# Reading a nanobody interface on the HigA antidote protein

The surface this nanobody covers is mostly helical, a patch of methionine, leucine, proline and phenylalanine side chains bordered by charged residues and a polar loop. It belongs to a HigA family addiction module antidote protein from Enterobacterales, and the sequence shown may be one domain of that target.

Target sequence: MRTEGAEPTTVGEMLSEEFLKPLKMSVYELANRMGISYNRTMDILKNKSIIKESESLALSNILNTDAYFWLNLQEHHKNWSDFQTMHLRKKNP

Starting nanobody: QVQLQESGGGLVQPGGSLRLSCAASGFTGKVFMMSWVRQAPGEGREWVSSIFAGSGNTYYDDSVKGRFTIARDNVKNTLYLLMDSLKSDDTAVYYCTTALQPEGTFDIHNVWGQGTQVTVSS

Folding the sequences together gives this model.
């Protein structure tokens, strides 16, 4: 869905600031629970790449969020970003 | 054992307001996050809003941002959703959920209420 408002929270931001820090869960513990590499986990936390459906479901199970919480968060940010690019990025070169 | 009971739903006209409440009892761990999730007939569940107990930060789906306000009374362990400028698209069953962190674990348990119906129509 598109969004016109302020920049939505990213997956990495939500995960680090509202989950890992308060839970005192290390990146290593998260990666181990997700069954993915440390480097892949860091990529997610740094918003370097799109999370996969399997990773979203893993996060939902580990953190007990709604099953599609993380994918919806990602899509919301992507729609905001696409809207900004389409609407406002006719630069004045 | 944790029990959540929502209240405050009802029938309102477009542009109207409602206040939903979620009374929580029986907590045996640390409240980590409280949320509202809604489900319209024939639709999947849609996250609406969350408040995180540690930071106090609130988060909203874009479709409700600026119209809905989530708030928590820490003394009563009661969660609220103040809904203003209601639209027909807001018609749904609204569920309260609470994520609990049992002492000494990284595990999180979600508890769900039974839901309260909000209907917005003329």
């Amino acid at each position: 869905m598109r969004t016109e408002g302020a920049e939505p929270t990213t997956v990495g931001e939500m995960l680090s600031e509202e989950f890992l820090k308060p839970l005192k869960m290390s990146v290593y513990e998260l990666a181990n629970r997700m069954g993915i590499s440390y480097n892949r986990t860091m990529d997610i936390l740094k918003n370097k790449s799109i999370i996969k459906e399997s990773e979203s479901l893993a996060l939902s199970n580990i953190l007990n969020t709604d099953a599609y919480f993380w994918l919806n968060l990602q899509e919301h940010h992507k729609n905001w970003s696409d809207f900004q690019t389409m609407h406002l990025r006719k630069k004045n070169p | 054992q944790v029990q959540l009971q929502e209240s405050g739903g009802g029938l309102v006209q477009p542009g109207g307001s409602l206040r939903l409440s979620c009374a929580a009892s029986g907590f045996t761990g640390k409240v980590f996050m409280m949320s509202w999730v809604r489900q319209a007939p024939g639709e999947g569940r849609e996250w609406v809003s969350s408040i995180f107990a540690g930071s106090g930060n609130t988060y909203y789906d874009d479709s409700v941002k600026g119209r809905f306000t989530i708030a928590r009374d820490n003394v009563k362990n009661t969660l609220y959703l103040l809904m203003d400028s209601l639209k027909s698209d807001d018609t749904a069953v609204y569920y309260c959920t609470t994520a609990l962190q049992p002492e000494g674990t990284f595990d999180i348990h979600n508890v769900w209420g039974q839901g309260t119906q909000v209907t917005v129509s003329s």

Residues are numbered sequentially along each chain, without an antibody numbering scheme. All structures and binding outcomes here are computed, and none has been tested by experiment.

At the start, the binder's CDR2 gathers around target Glu18, CDR1 rests against target Phe19, Pro22 and Leu23, and CDR3 reaches across target Leu23 to Arg33 and Asn64. Each round makes its changes on the baseline, the best design so far, and only an improvement is carried forward.

## CDR1 and CDR2 on the helical face

Round 1. Does the F32W variant retain less affinity for the target than the baseline?

Result: Yes, it is predicted to retain less. In CDR1, Phe32 lies against target Phe19, Pro22 and Leu23. Tryptophan yields no reliable model of the complex, so a poorer fit of its larger ring is only an inference.

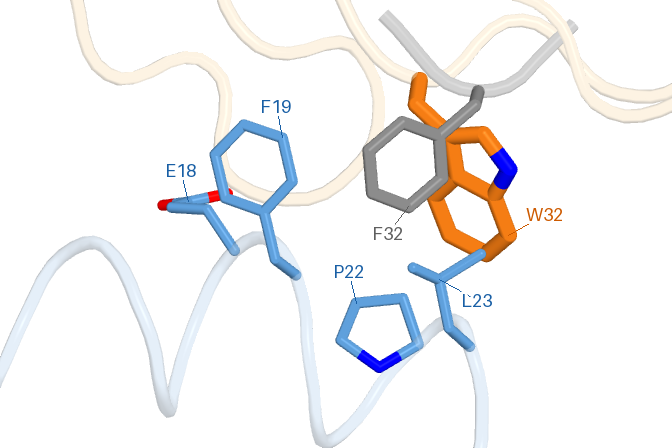
F32W near target Glu18, Phe19, Pro22 and Leu23, with the old side chain gray, the new one orange and target residues blue. These views use one predicted model apiece and draw its polar contacts as dashes; the text follows the consensus of the predictions, so the two can differ.

Round 2. Could F52R and S55Y together cost the binder some of its grip?

Result: Yes, the predicted grip loosens greatly. In CDR2, Phe52 covers target Met14, Glu18 and Phe19, while Ser55 hydrogen-bonds to that glutamate. The variant cannot be placed with confidence. Buried charge or added bulk could be responsible, and the pair does not separate them.

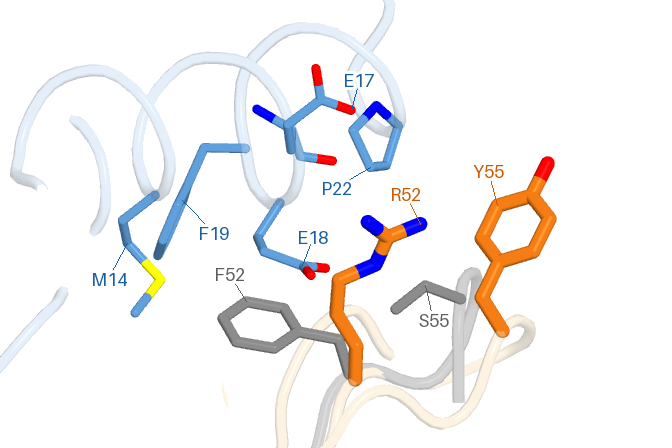
F52R and S55Y laid onto the earlier pose, with target Met14, Glu17, Glu18, Phe19 and Pro22.

## Around target Asn64 and Glu18

Round 3. Should we expect N110L to leave binding intact, or alter it?

Result: Leave it about intact, by prediction. In CDR3, Asn110 rests on target Asn64 and hydrogen-bonds to its backbone, whereas leucine only grazes that residue. The bond appears dispensable, but with no gain the binder keeps Asn110.

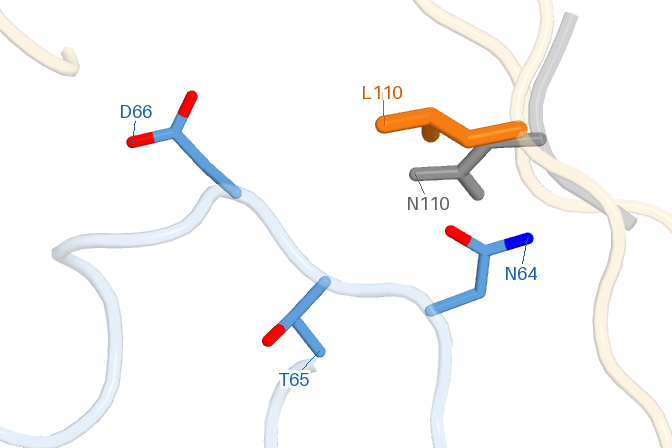
N110L beside target Asn64, Thr65 and Asp66.

Round 4. Does Y59M leave the binder with less affinity than the baseline?

Result: Yes, the computed affinity falls. Binder Tyr59 lies against target Thr9, Met14 and Glu18 and hydrogen-bonds to the glutamate. Methionine has neither ring nor hydroxyl, a plausible cause, though its own contacts are uncertain.

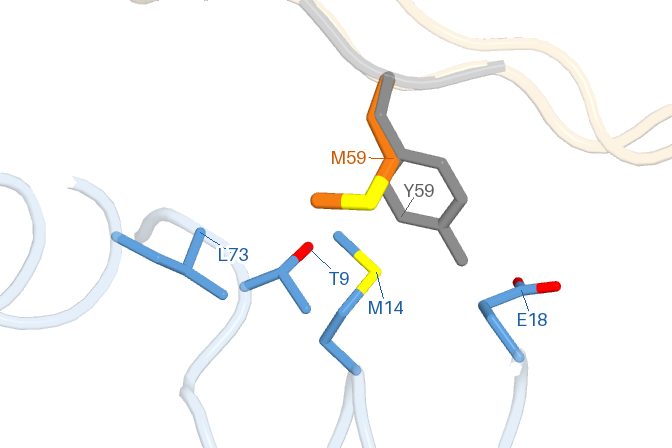
Y59M laid onto the earlier pose, with target Thr9, Met14, Glu18 and Leu73.

Round 5. Could S55N loosen the binder's hold?

Result: Yes, the modelled hold loosens. Binder Ser55 offers a short hydroxyl to target Glu18. Asparagine can also donate a hydrogen bond but may be too long for this spacing, and there is no dependable pose to check.

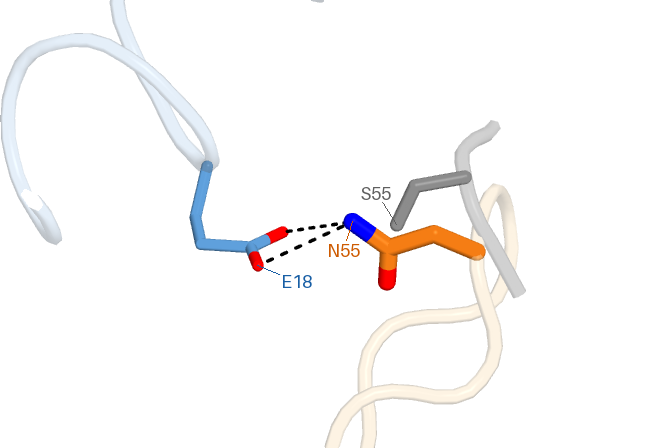
S55N beside target Glu18.

Round 6. Will H109F leave binding as it is, or shift it?

Result: Predicted binding stays about the same. Both rings at this CDR3 position merely brush target Asn64, which suggests little dependence on their polarity. Elsewhere, binder Phe32 gains contact with target Glu18. The baseline keeps His109.

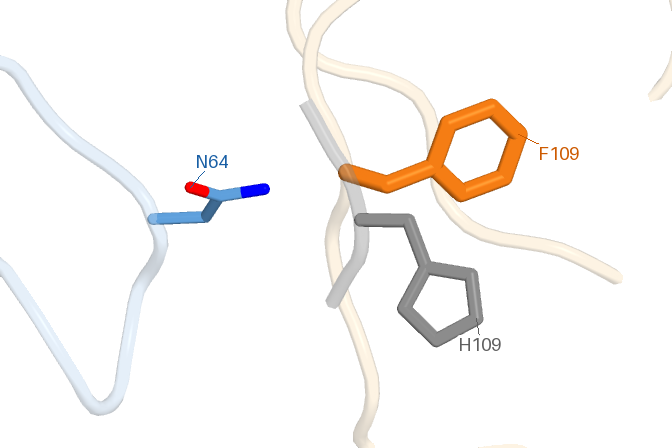
H109F beside target Asn64.

Round 7. Does the N110R variant hold less affinity than the baseline?

Result: Yes, it is expected to hold less, and its position on the target is uncertain. Leucine gives up the hydrogen bond from binder Asn110 to target Asn64 without evident cost, so arginine's length or charge is the likelier problem.

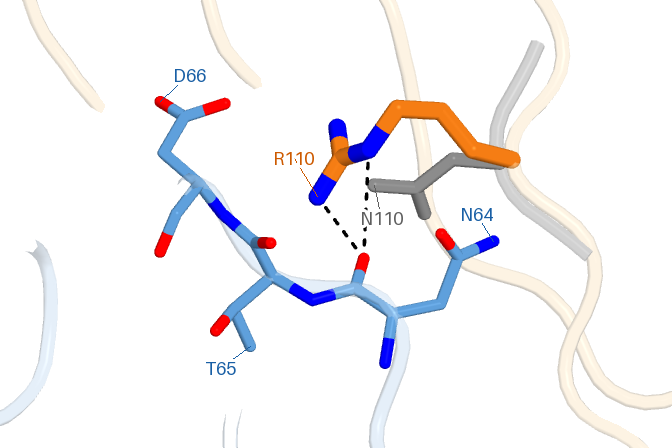
N110R beside target Asn64, Thr65 and Asp66.

Round 8. Could F52H cost the binder some grip?

Result: Yes, the computed grip loosens sharply, and no trustworthy pose emerges. Histidine keeps a ring but is smaller and more polar than binder Phe52, probably a poor match for the greasy side chains of target Met14 and Phe19.

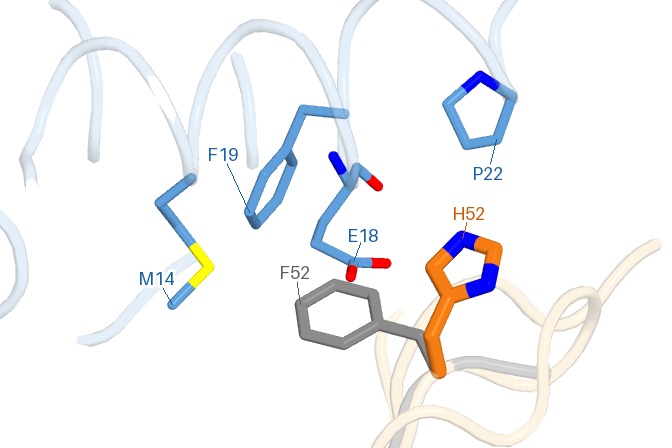
F52H laid onto the earlier pose, with target Met14, Glu18, Phe19 and Pro22.

Round 9. Should we expect I108L to preserve binding, or alter it?

Result: Alter it, for the better in the prediction. In CDR3, Ile108 touches target Leu23, Leu63 and Asn64. Leucine keeps the Leu23 contact and the backbone hydrogen bond to Asn64, but loses the other packing. The contacts do not explain the gain, though leucine's different branching may sit more comfortably. I108L joins the baseline.

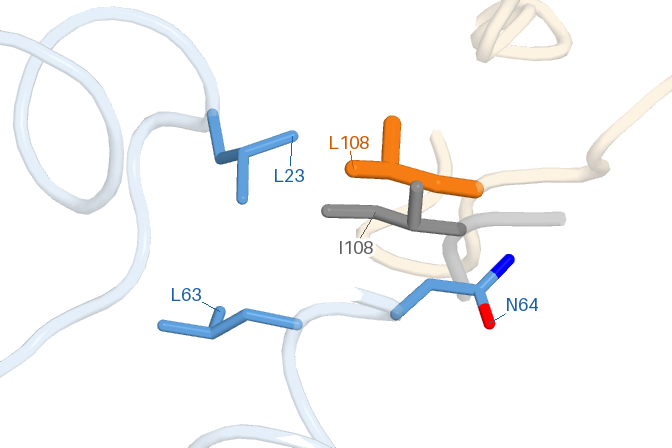
I108L among target Leu23, Leu63 and Asn64.

## The CDR2 cluster and its CDR3 neighbours at the interface

Round 10. Does the N57Y variant retain less affinity than this baseline?

Result: Yes, far less is predicted. Binder Asn57 hydrogen-bonds to target Glu18, while tyrosine instead touches target Met1. Binder Tyr59 also trades its bond to Glu18 for one to target Thr9. The larger residue seems to disrupt the network of donors around the carboxylate.

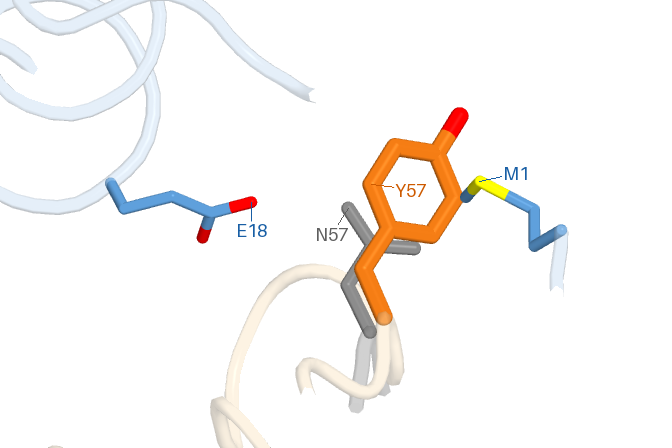
N57Y with target Met1 and Glu18.

Round 11. Could S55R weaken the binder's grip?

Result: Yes, the modelled grip weakens. Arginine replaces the hydrogen bond to target Glu18 with a salt bridge to target Glu17, and binder Leu108 gains contact with target Leu63. Together with S55N, this suggests that a small donor aimed at Glu18 is worth more than a longer side chain, even one that finds an opposite charge.

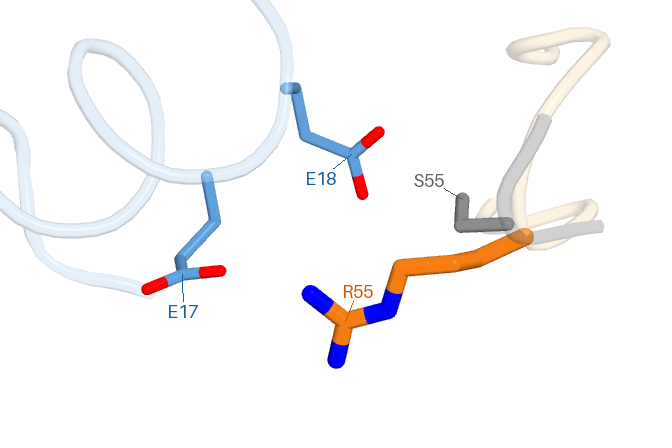
S55R with target Glu17 and Glu18.

Round 12. Will F52Y with Y59N leave binding intact, or shift it?

Result: Shift it, much for the worse by prediction. Binder Phe52 and Tyr59 both cover target Met14 and Glu18, and the variant has no reliable placement. One change adds a hydroxyl and the other removes a ring, but neither can be blamed alone.

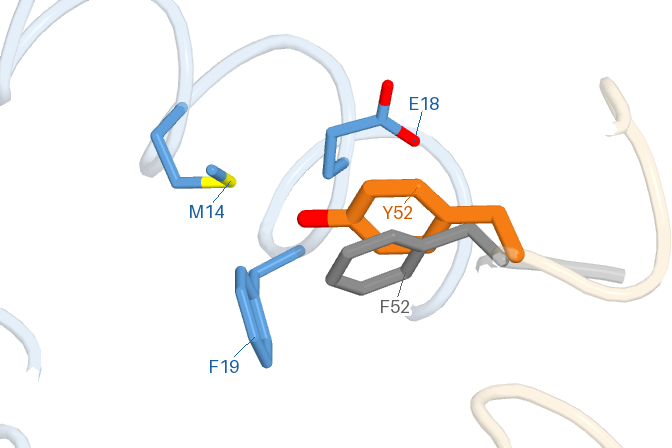
F52Y laid onto the earlier pose, with target Met14, Glu18 and Phe19.

Round 13. Does F52Q leave less affinity than the baseline has?

Result: Yes, the computed affinity drops steeply. Glutamine's contacts cannot be established, but a flexible polar amide presumably cannot replace a flat hydrophobic ring against target Met14 and Phe19.

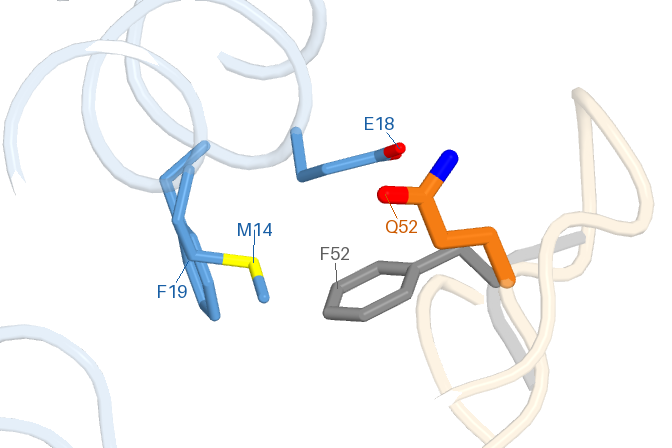
F52Q laid onto the earlier pose, with target Met14, Glu18 and Phe19.

Round 14. Could Q101H cost the binder some of its hold?

Result: No, the predicted hold stays much as before. Either residue at this CDR3 position leans on target Leu23, apparently serving equally well, and binder Leu108 picks up target Leu63. The baseline keeps Gln101.

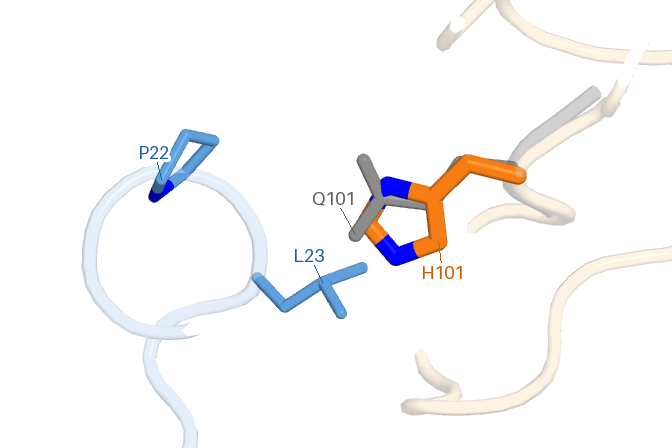
Q101H beside target Pro22 and Leu23.

Round 15. Should we expect F52P to leave binding alone, or alter it?

Result: Alter it, with a large predicted loss. Proline removes the aromatic surface facing target Met14, Glu18 and Phe19, and may also distort the CDR2 backbone. The modelled complex is too uncertain to show which matters.

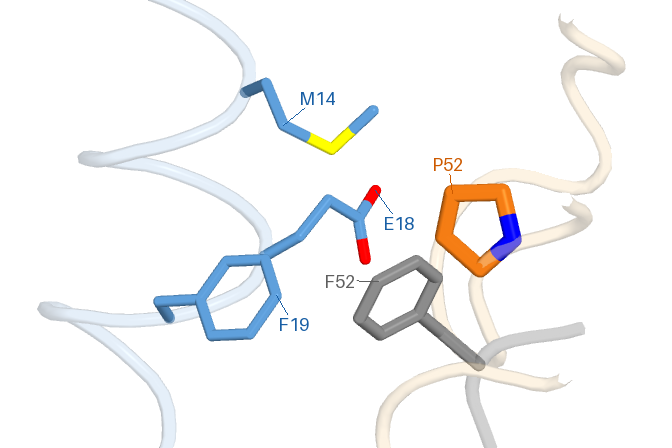
F52P with target Met14, Glu18 and Phe19.

Round 16. Does a variant carrying F52Y and D107L retain less affinity?

Result: Yes, it is expected to retain far less, and it finds no convincing pose. Leucine cannot keep the salt bridge from binder Asp107 to target Arg33, and tyrosine adds a polar group to the ring facing target Met14 and Phe19. Both pairs containing F52Y fare badly, which casts suspicion on it without isolating it.

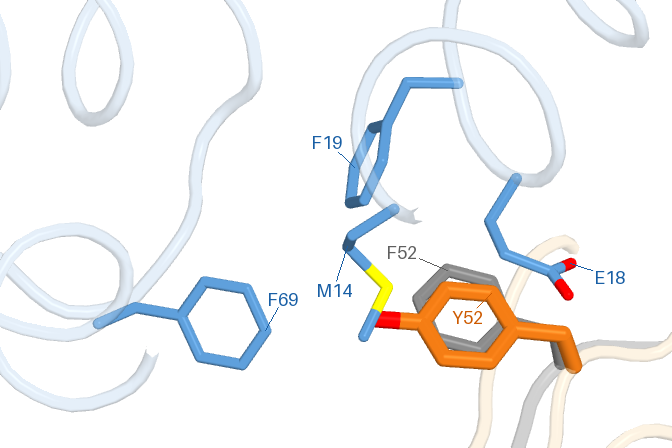
F52Y with target Met14, Glu18, Phe19 and Phe69.

## The target's stretch from Pro22 to Arg33

Round 17. Could F32W cost some grip now that the baseline carries Leu108?

Result: Yes, the predicted grip loosens again. Tryptophan keeps target Phe19 and Pro22, adds packing and a hydrogen bond to target Glu18, the bond reaching its backbone, and leaves target Leu23. Binder Met33 and Leu108 gain contacts with target Thr65 and Leu63, respectively. Added contacts need not help, and phenylalanine's fit beside Leu23 may matter more.

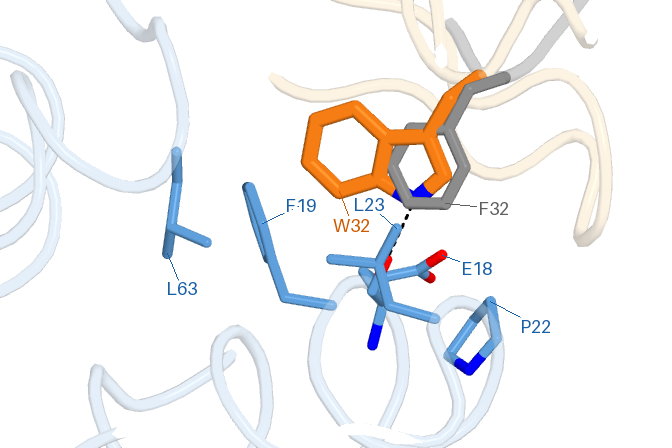
F32W with target Glu18, Phe19, Pro22, Leu23 and Leu63.

Round 18. Will F106T leave binding intact, or shift it?

Result: Shift it, for the better as computed. In CDR3, Phe106 spreads over target Leu23, Lys24, Met25, Glu29 and Arg33. Threonine still touches Met25 and hydrogen-bonds to Glu29 and Arg33, so a small hydroxyl seems to suit this charged rim better than a ring. Binder Met33 also gains contact with target Phe19, and binder Leu108 with target Leu63. F106T joins the baseline.

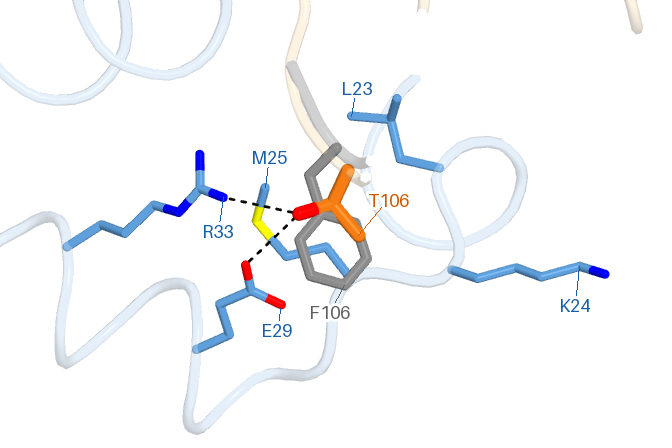
F106T with target Leu23, Lys24, Met25, Glu29 and Arg33.

Round 19. Does the variant with G29S and G54A retain less affinity than the baseline?

Result: No, it is predicted to hold more. Neither binder glycine has a lasting target contact, nor does Ser29 in CDR1, while Ala54 in CDR2 just grazes target Pro22. The contacts explain little. Replacing glycines may steady the loops, but neither change can be credited alone. Both are carried forward.

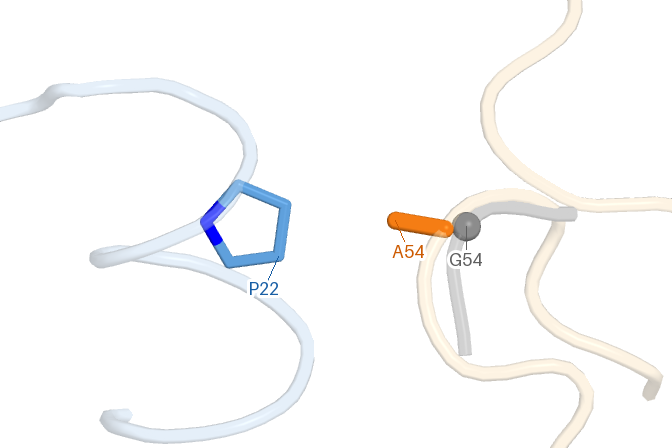
G54A near target Pro22.

## The whole interface

The best design overall carries G29S, G54A, F106T and I108L. It is predicted to bind far better than the start, with a confidently modelled interface.

Final nanobody: QVQLQESGGGLVQPGGSLRLSCAASGFTSKVFMMSWVRQAPGEGREWVSSIFAASGNTYYDDSVKGRFTIARDNVKNTLYLLMDSLKSDDTAVYYCTTALQPEGTTDLHNVWGQGTQVTVSS

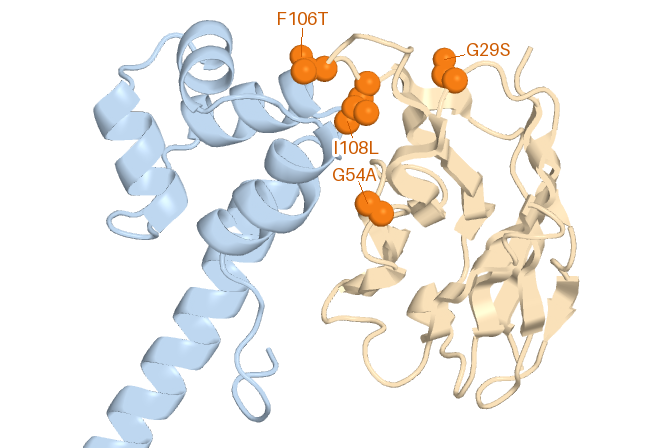
The final complex, with the target pale blue, the binder pale orange and side chains that differ from the start as orange spheres.

What does this target want from a binder? The predictions favor phenylalanine at binder position 52, over target Met14 and Phe19, and at 32, beside target Pro22 and Leu23. They favor surrounding target Glu18 with hydrogen-bond donors of suitable reach, supplied by binder Ser55, Asn57 and Tyr59.

In CDR3, they favor leucine at 108 against target Leu23 and threonine at 106 facing target Glu29 and Arg33. Binder Asp107 keeps its salt bridge to that arginine, though its worth is never tested alone. Framework Trp47 and Asp62 also meet the target but are never varied. Binder Ser29 and Ala54 are favored as a pair, while histidine at 101, phenylalanine at 109 and leucine at 110 make little difference.

Above all, the predictions argue against replacing binder Phe52 or putting tyrosine at 57. They also disfavor longer side chains at 55, methionine at 59, tryptophan at 32 and arginine at 110.